The starting design is an antibody Fv set against a winged helix DNA-binding protein from Longibaculum muris. It lies across a glutamate-rich stretch of strand and reaches the helices and loops around it.

Target sequence: MTENKTLSNLSSVFDSATRIQIMASLTVSPLTYAQLKKICQVTDGKLFRHIDKLIEEGFIEFEKERNDDIKYKRHTIYQLTETGRDTFQQFMKLLMESMI

Starting design: VH: QVQLTESGPGLVAPSQSLSITCTVSGFSLTIHAVHWVRQPPGKGLEWLVVIDRKGKEYYNSALKSRLSISKDNSKSQVFLKMNSLQTDDTAMYYCARGIIMLYWGQGTTLTVSS VL: DIELTQSPATLSVTPGDSVSLSCRASQSVSNFLHWYQQKSHESPRLLIKYASLPSSGIPSRFSGSGSGTDFTLSINSVETEDFGMYFCQQGRKPPYTFGGGTKLEIK

The predicted pose of the binder on its target:
């Protein structure tokens, strides 16, 4: 991961309020897909796209109990990776510095 | 479905190097992390290393100088190498998948003896 | 590194007893604390994930509680198949250390 001192260079992930909300919520606890959907209040299509972006960037990871469980999508558990946690903390630091 | 199978040499002399392979099926190494965990006879579990989907590696602090992990995504294989083996490296070696290690292999025994 | 201290080292009980196993972390792991069961000659089996969430197929007599540094695995009415080793593990940050284990044995 490339570190820098500006919000604009940190990651395109932070161009989306929904992705910021996802990462912020995951700093507190791992969450299921159903919990994320309830928090973000977006359609499944939009949520899947945001989750895929976060996974692609390596900021979140997931676990599924069963591949063929009819509830497996709702029960997929997401958590921040170490990279995601560090990058979000840097985002929060830069944001706070802009607020002074 | 999801399977992990460890294979290794079984018996190795002190000061030699070890290579153990975890062969996986039912999932992709481009999606899931794989851990190595060992258990000396009659003792507890010791976490060794993980390689994540992106290839990032995190090591047991005490063993970092002797351990390396790598993988071949296309062959569905994860490799553990350990240098400078000692008798107290004798253990059952497991590979496990996931952030919560839901799926485990059956383990392979390594004995380090003259 | 985050150290996990499990107590007691051994619990001797009669089937039907209810027991609690303790795991204490040297620093906060939030709810990133997992419990595993290991029976003789078997691979470990995930029981409880994220402090309190049972893994699929785990009997309801197993439950977990706690957050931060103090965690408990409870077994209500121990059955004969429950005897074995129990390990906690933290998943908050690498290295993902295990506790030393608690042996549950028949009295």
């Amino acid at each position: 991961m490339t570190e820098n001192k500006t919000l604009s260079n940190l990651s395109s992930v932070f161009d989306s309020a929904t992705r910021i909300q996802i990462m912020a919520s995951l700093t507190v606890s791992p969450l299921t897909y159903a919990q994320l959907k309830k928090i973000c209040q977006v359609t499944d299509g939009k949520l899947f796209r945001h989750i895929d972006k976060l996974i692609e960037e390596g900021f979140i990871e997931f676990e599924k109990e069963r591949n063929d469980d009819i509830k497996y999508k709702r029960h997929t558990i997401y958590q921040l990776t170490e990279t995601g946690r560090d990058t979000f903390q840097q985002f929060m630091k830069l944001l706070m510095e802009s607020m002074i | 479905q999801v399977q992990l199978t460890e294979s290794g040499p079984g018996l190795v002399a002190p000061s030699q190097s070890l290579s153990i392979t975890c062969t996986v099926s039912g999932f992709s190494l481009t999606i899931h992390a794989v851990h190595w965990v060992r258990q000396p006879p009659g003792k507890g579990l010791e976490w060794l290393v993980v390689i994540d989907r992106k290839g990032k590696e995190y090591y047991n602090s005490a063993l970092k100088s002797r351990l390396s992990i790598s993988k071949d995504n296309s062959k569905s294989q994860v490799f553990l190498k350990m240098n400078s083996l000692q008798t107290d490296d004798t253990a059952m070696y497991y590979c496990a998948r996931g952030i919560i290690m839901l799926y485990w292999g059956q383990g392979t025994t390594l004995t380090v003896s003259s | 590194d985050i150290e996990l201290t499990q107590s007691p080292a051994t619990l001797s009980v009669t089937p039907g007893d209810s027991v609690s196993l303790s795991c204490r972390a040297s620093q906060s792991v939030s709810n990133f604390l997992h419990w595993y069961q290991q029976k003789s000659h078997e691979s470990p089996r995930l029981l409880i994930k994220y402090a309190s969430l049972p893994s699929s197929g785990i009997p309801s007599r197993f439950s977990g509680s706690g957050s931060g540094t103090d965690f408990t695995l409870s077994i209500n009415s121990v059955e004969t198949e429950d005897f074995g080793m129990y390990f906690c593990q933290q998943g908050r940050k690498p290295p993902y250390t295990f506790g030393g284990g608690t042996k549950l044995e028949i009295k």

Every structure and every change in binding described here is computed by a predictive model, and none is measured. Binder residues are labelled heavy or light and numbered sequentially along each chain, not by an antibody scheme. Unlabelled residues belong to the target.

At the centre, CDR-H3 rests heavy I99 against E61, E63 and Q79, while heavy R97 forms a salt bridge with E63. CDR-H1 covers F62, and CDR-H2 hydrogen-bonds to the helix backbone at I55 and E56. The light chain surrounds E65 with polar groups and lays two aromatic rings on P30. This design is the current lead until a mutant betters it.

The first mutant is heavy I31->L / light S55->N. The isoleucine lies against F62, and the serine hydrogen-bonds to E65. The pair is predicted to impair binding and is dropped. The leucine only grazes F62, the asparagine finds no steady partner, and light K49 leaves I77. Both mutations preserve the general chemistry, so altered shape or reach is the likely trouble, though either could be responsible.

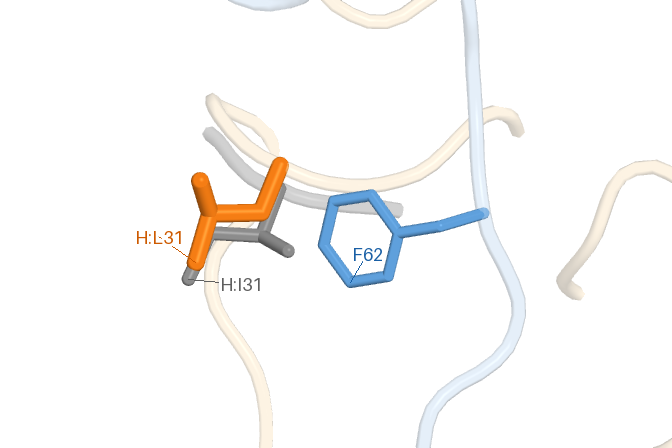
Heavy I31->L beside F62, with the old side chain gray, the new one orange and target residues blue. Dashes in these pictures mark polar contacts in a single prediction; the discussion ignores those that don't recur across predictions.

Heavy I99->Q puts a polar amide in place of the hydrocarbon touching E61, E63 and Q79. Predicted affinity falls sharply. The model cannot place this mutant reliably, so there are no new contacts to read. Polar target residues still have carbon stems, and these may suit a compact nonpolar neighbour better than a flexible glutamine.

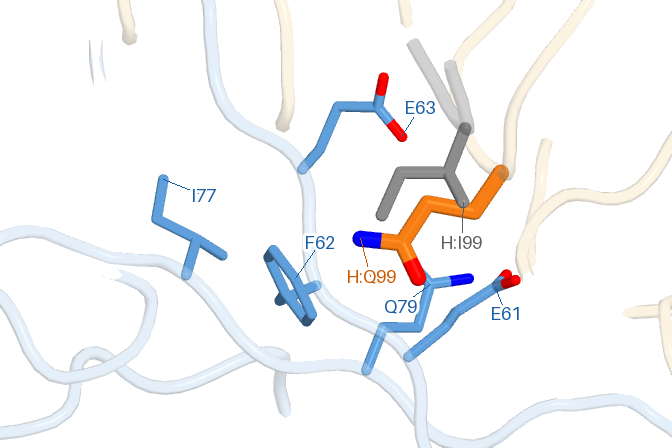
Heavy I99->Q among E61, F62, E63, I77 and Q79.

Heavy H32->R / heavy I99->R brings positive charge to the histidine's site on F62 and the isoleucine's site between the glutamates. This mutant is far less likely to bind, by the model, and the starting design stays. Again no trustworthy arrangement emerges. The two effects cannot be separated, but adding opposite charge near an acidic patch is apparently not enough.

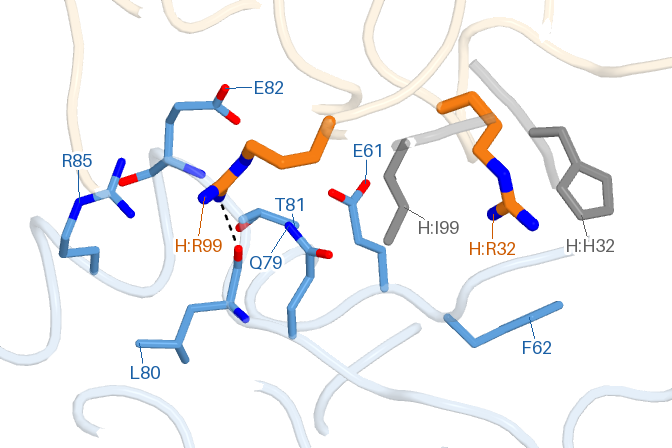
Heavy H32->R / heavy I99->R with E61, F62, Q79, E82 and R85.

Next comes heavy H32->Y / light F32->Y. The histidine contacts F62, and the phenylalanine sits on P30 and Q79. The modelled interface improves, and this mutant becomes the current lead. Light Y32 keeps the same packing, while heavy Y32 brushes F62, E63, K64 and N67. Tyrosine offers a ring with a polar tip, plausibly useful on such a mixed surface, but these contacts do not clearly explain the gain.

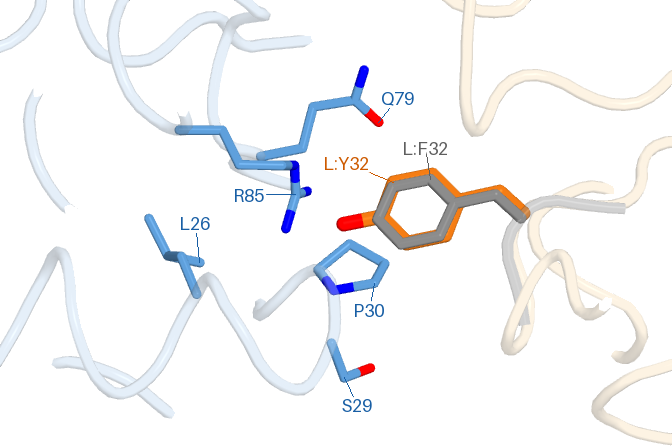
Light F32->Y with L26, S29, P30, Q79 and R85.

Heavy I31->K / heavy R53->H changes one residue resting on F62 and another bonded to the backbone of I55. The result is a predicted gain, and both mutations are carried forward. Lysine still lies against F62, presumably through its long carbon chain, and histidine retains the bond to I55. With the contacts so similar, neither the cause nor each mutation's share is clear.

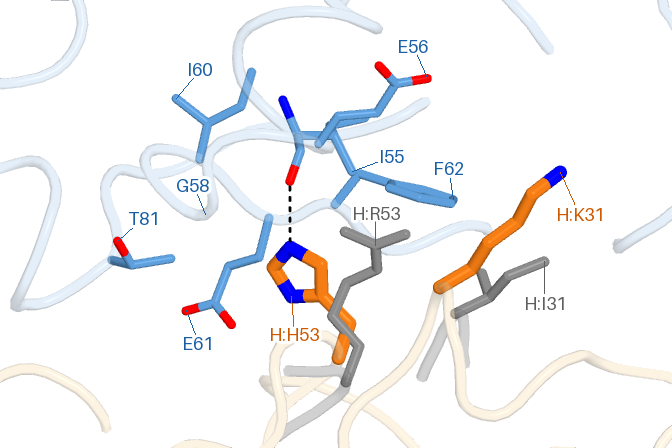
Heavy I31->K / heavy R53->H with I55, E56, G58 and F62.

Light S55->I removes the CDR-L2 hydroxyl that bonds to E65. Predicted affinity is about the same, and the current lead keeps its serine. Isoleucine now presses against E65, while neighbouring light S56 stops doing so. The new packing may roughly repay what is lost.

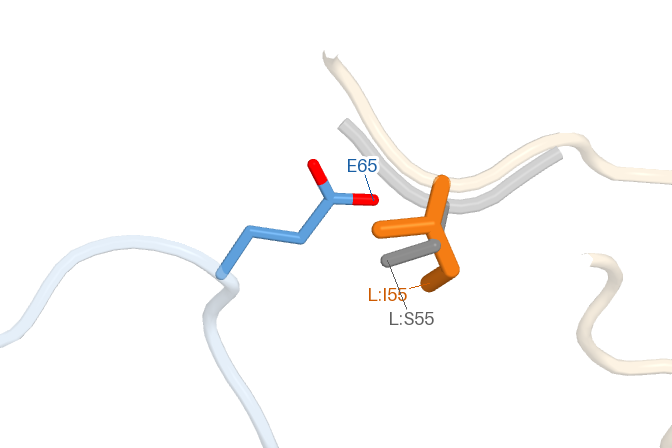
Light S55->I beside E65.

In CDR-H3, heavy I100->N / heavy L102->F replaces aliphatic side chains lying on E63 and E65, respectively. The modelled interface deteriorates badly, and neither is kept. Asparagine bonds to Q79, but phenylalanine makes no lasting contact. Heavy I99 loses a backbone hydrogen bond that it makes to E63 in the current lead, and light-chain contacts with I77 and R85 are lost too. Such scattered changes suggest that the whole Fv sits differently.

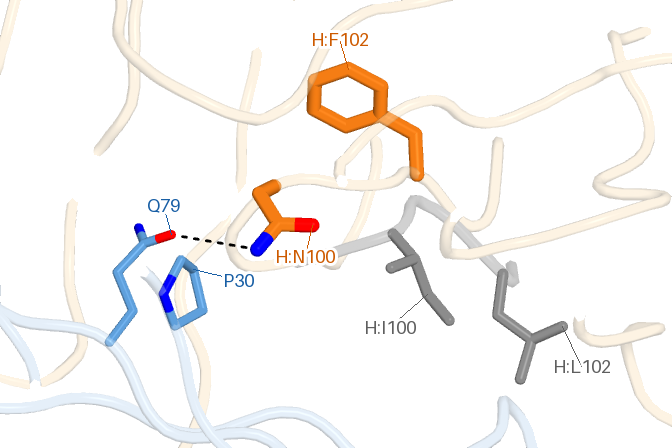
Heavy I100->N / heavy L102->F with P30 and Q79, the old binder overlaid on the new pose.

Light K49->L / light Y50->R alters two neighbours that touch I77. The framework lysine also pairs with E65, while the tyrosine covers P30 and bonds to Q79. A large predicted loss follows, so both originals stay. Arginine still reaches P30 and I77 but lacks the Q79 bond, and leucine merely skims E65 and I77. Heavy Y103 and light S55 also lose their bonds to E65. Stripping that glutamate of polar partners probably contributes.

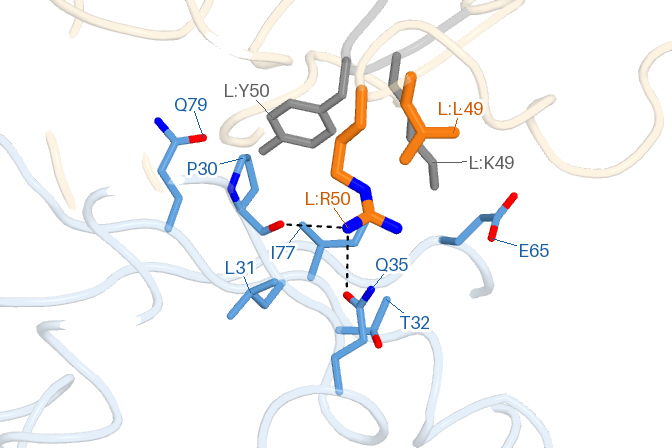
Light K49->L / light Y50->R with P30, E65, I77 and Q79.

Heavy G98->D adds an acidic side chain where glycine has only a faint contact with E63. It is predicted to impair binding severely and is discarded. The aspartate lies against E63, which loses its salt bridge to heavy R97 and pairs with light K49 instead. Heavy Y103 shifts its bond from the backbone of E65 to that of R66. Charge repulsion, added bulk or the loss of glycine's flexibility could each drive this rearrangement.

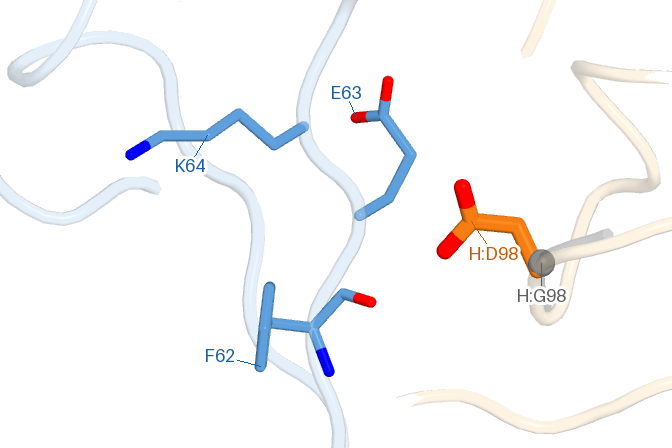
Heavy G98->D with F62, E63 and K64.

Heavy G26->N changes a CDR-H1 glycine whose backbone bonds to N67. Predicted binding is essentially unchanged, and glycine is retained. Asparagine has no steady contact with the target, which suggests that this peripheral bond is worth little.

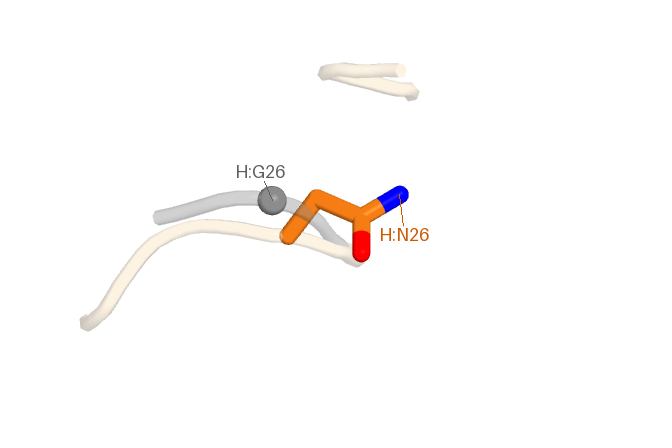
Heavy G26->N, with no target residue near enough to draw.

Heavy Y32->N swaps a small amide for the ring that, in the current lead, rests on F62. Predicted affinity falls, so tyrosine stays. Asparagine does not hold onto the target. Because this mutation comes alone, it offers direct support for a larger, ring-bearing side chain beside F62.

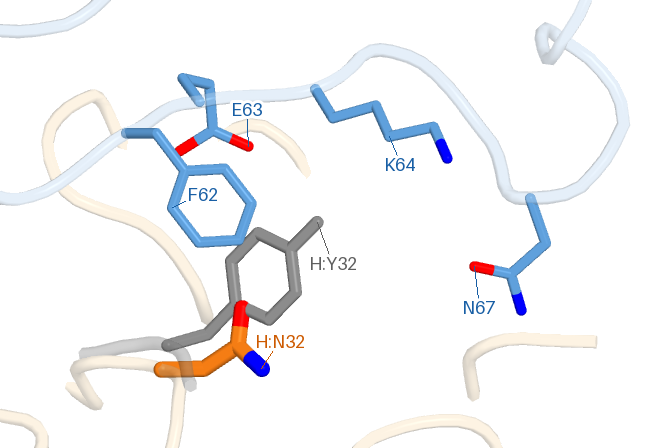
Heavy Y32->N with F62, E63, K64 and N67.

Heavy R97->L takes away the positive charge paired with E63. By the model, the mutant is less likely to bind, and it is set aside. Leucine makes no stable contact, and the backbone bond from heavy I99 to E63 also disappears. The arginine probably both offsets the glutamate's charge and helps position it against the loop.

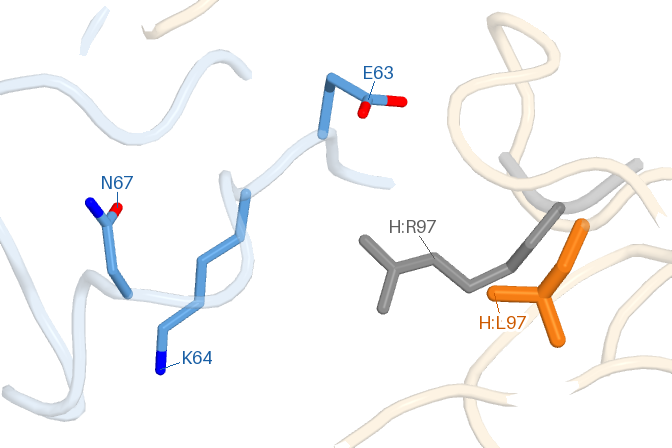
Heavy R97->L with E63, K64 and N67.

Heavy I99->P returns to the residue that touches E61, E63 and Q79 and bonds to E63 through its backbone. The mutation is predicted to improve binding and joins the current lead. Proline gives up that hydrogen bond, yet keeps the packing and extends it to F62. Heavy R97 gains a bond to the backbone of K64, and heavy L102 settles against E63. A compact nonpolar ring may fit and stiffen the loop where the longer, polar glutamine and arginine could not. It also warns against blaming earlier losses on the backbone bond alone.

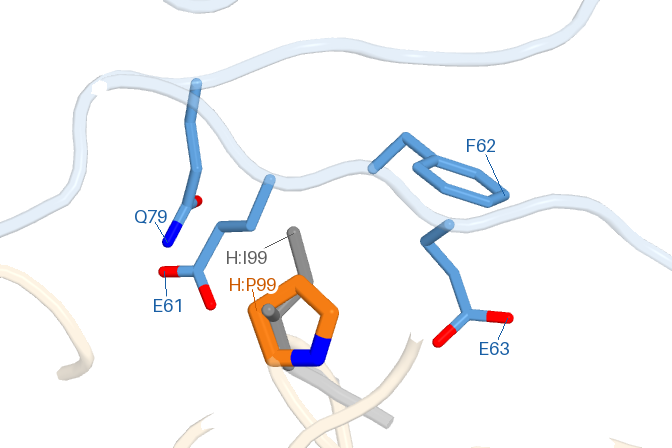
Heavy I99->P among E61, F62, E63 and Q79.

Heavy Y58->H / light Y32->V replaces two tyrosines. The heavy one lies on E82, while the light one covers P30 and Q79 and by now also bonds to R85. The outcome is a predicted loss, leaving the current lead in place. Histidine maintains the E82 contact, but valine reaches only P30, and light N31 no longer lies against that proline. The contacts point toward the shortened light-chain residue, although the pair does not isolate it.

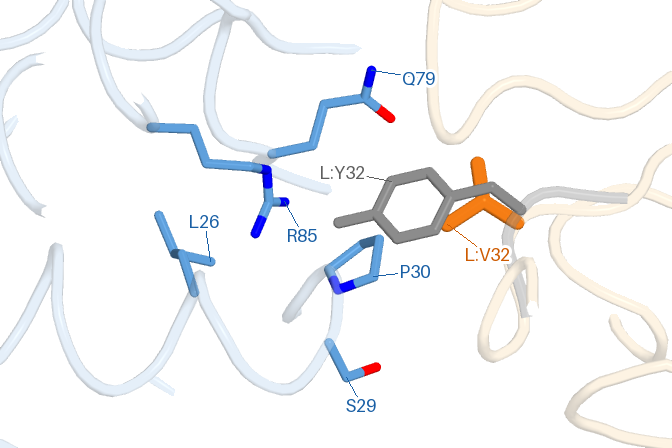
Light Y32->V with L26, S29, P30, Q79 and R85.

Heavy Y32->D / light S55->I removes the ring on F62 along with the hydroxyl bonded to E65. Predicted affinity falls steeply, and the mutant is dropped. Aspartate forms a salt bridge with K64, but heavy K31 leaves F62, heavy R97 loses its bridge to E63, and the isoleucine hardly meets E65. Light S55->I was neutral in an earlier lead, so suspicion falls on the aspartate or the combination. A new salt bridge need not repay the contacts lost around it.

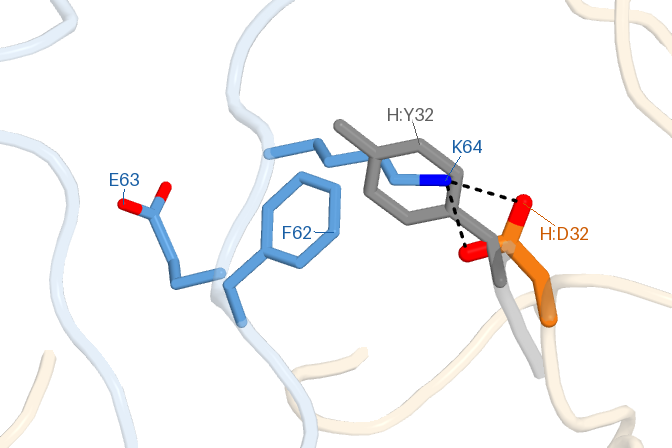
Heavy Y32->D with F62, E63 and K64.

Heavy Y32->T / light R92->E changes the same ring on F62 and reverses the charge of an arginine lying against the like-charged R85. The modelled interface deteriorates, and neither mutation is adopted. Threonine has no steady partner, the glutamate only brushes E82 without pairing with R85, and light Y32 loses its bond to R85. Losing the heavy-chain ring could be enough to explain this, so the value of the charge reversal remains unsettled.

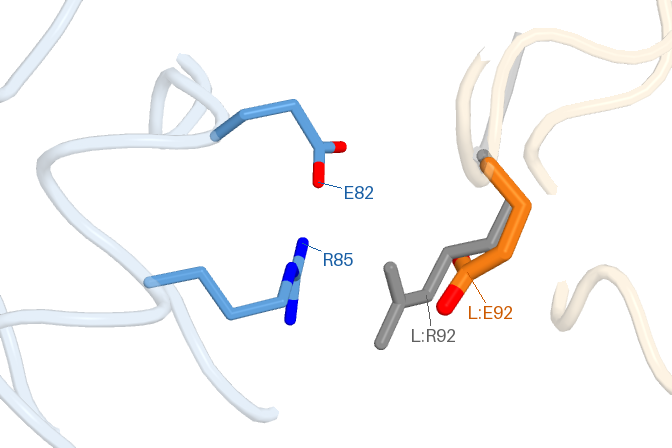
Light R92->E with E82 and R85.

The best design overall carries heavy I31->K / heavy H32->Y / heavy R53->H / heavy I99->P / light F32->Y. It is predicted to bind far better than the starting design, and its interface is modelled with confidence.

Final design: VH: QVQLTESGPGLVAPSQSLSITCTVSGFSLTKYAVHWVRQPPGKGLEWLVVIDHKGKEYYNSALKSRLSISKDNSKSQVFLKMNSLQTDDTAMYYCARGPIMLYWGQGTTLTVSS VL: DIELTQSPATLSVTPGDSVSLSCRASQSVSNYLHWYQQKSHESPRLLIKYASLPSSGIPSRFSGSGSGTDFTLSINSVETEDFGMYFCQQGRKPPYTFGGGTKLEIK

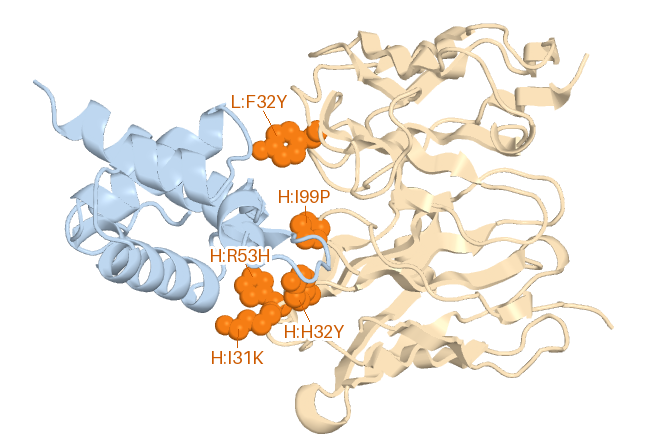
The whole final complex, with the target pale blue, the binder pale orange and side chains that differ from the start as orange spheres.

The predictions favor a binder that covers the stretch from E61 to E65 with close nonpolar packing and places positive charges at particular sites. At the centre, that means compact heavy P99, aliphatic heavy I100 and heavy L102, and salt bridges from heavy R97 to E63 and from light K49 to E65. On the flanks they favor aromatic rings: heavy Y32 on F62, and light Y32 and light Y50 around P30, with hydrogen bonds to R85 and Q79. Heavy K31 on F62 and heavy H53 on I55 are supported as a pair, while heavy G26 and light S55 each tolerate a substitution.

The predictions disfavor long polar side chains at heavy 99, aspartate at heavy 98 beside E63, and small polar or acidic replacements for the ring at heavy 32. They also count against designs that trade the charged partners of E63 or E65 for leucine.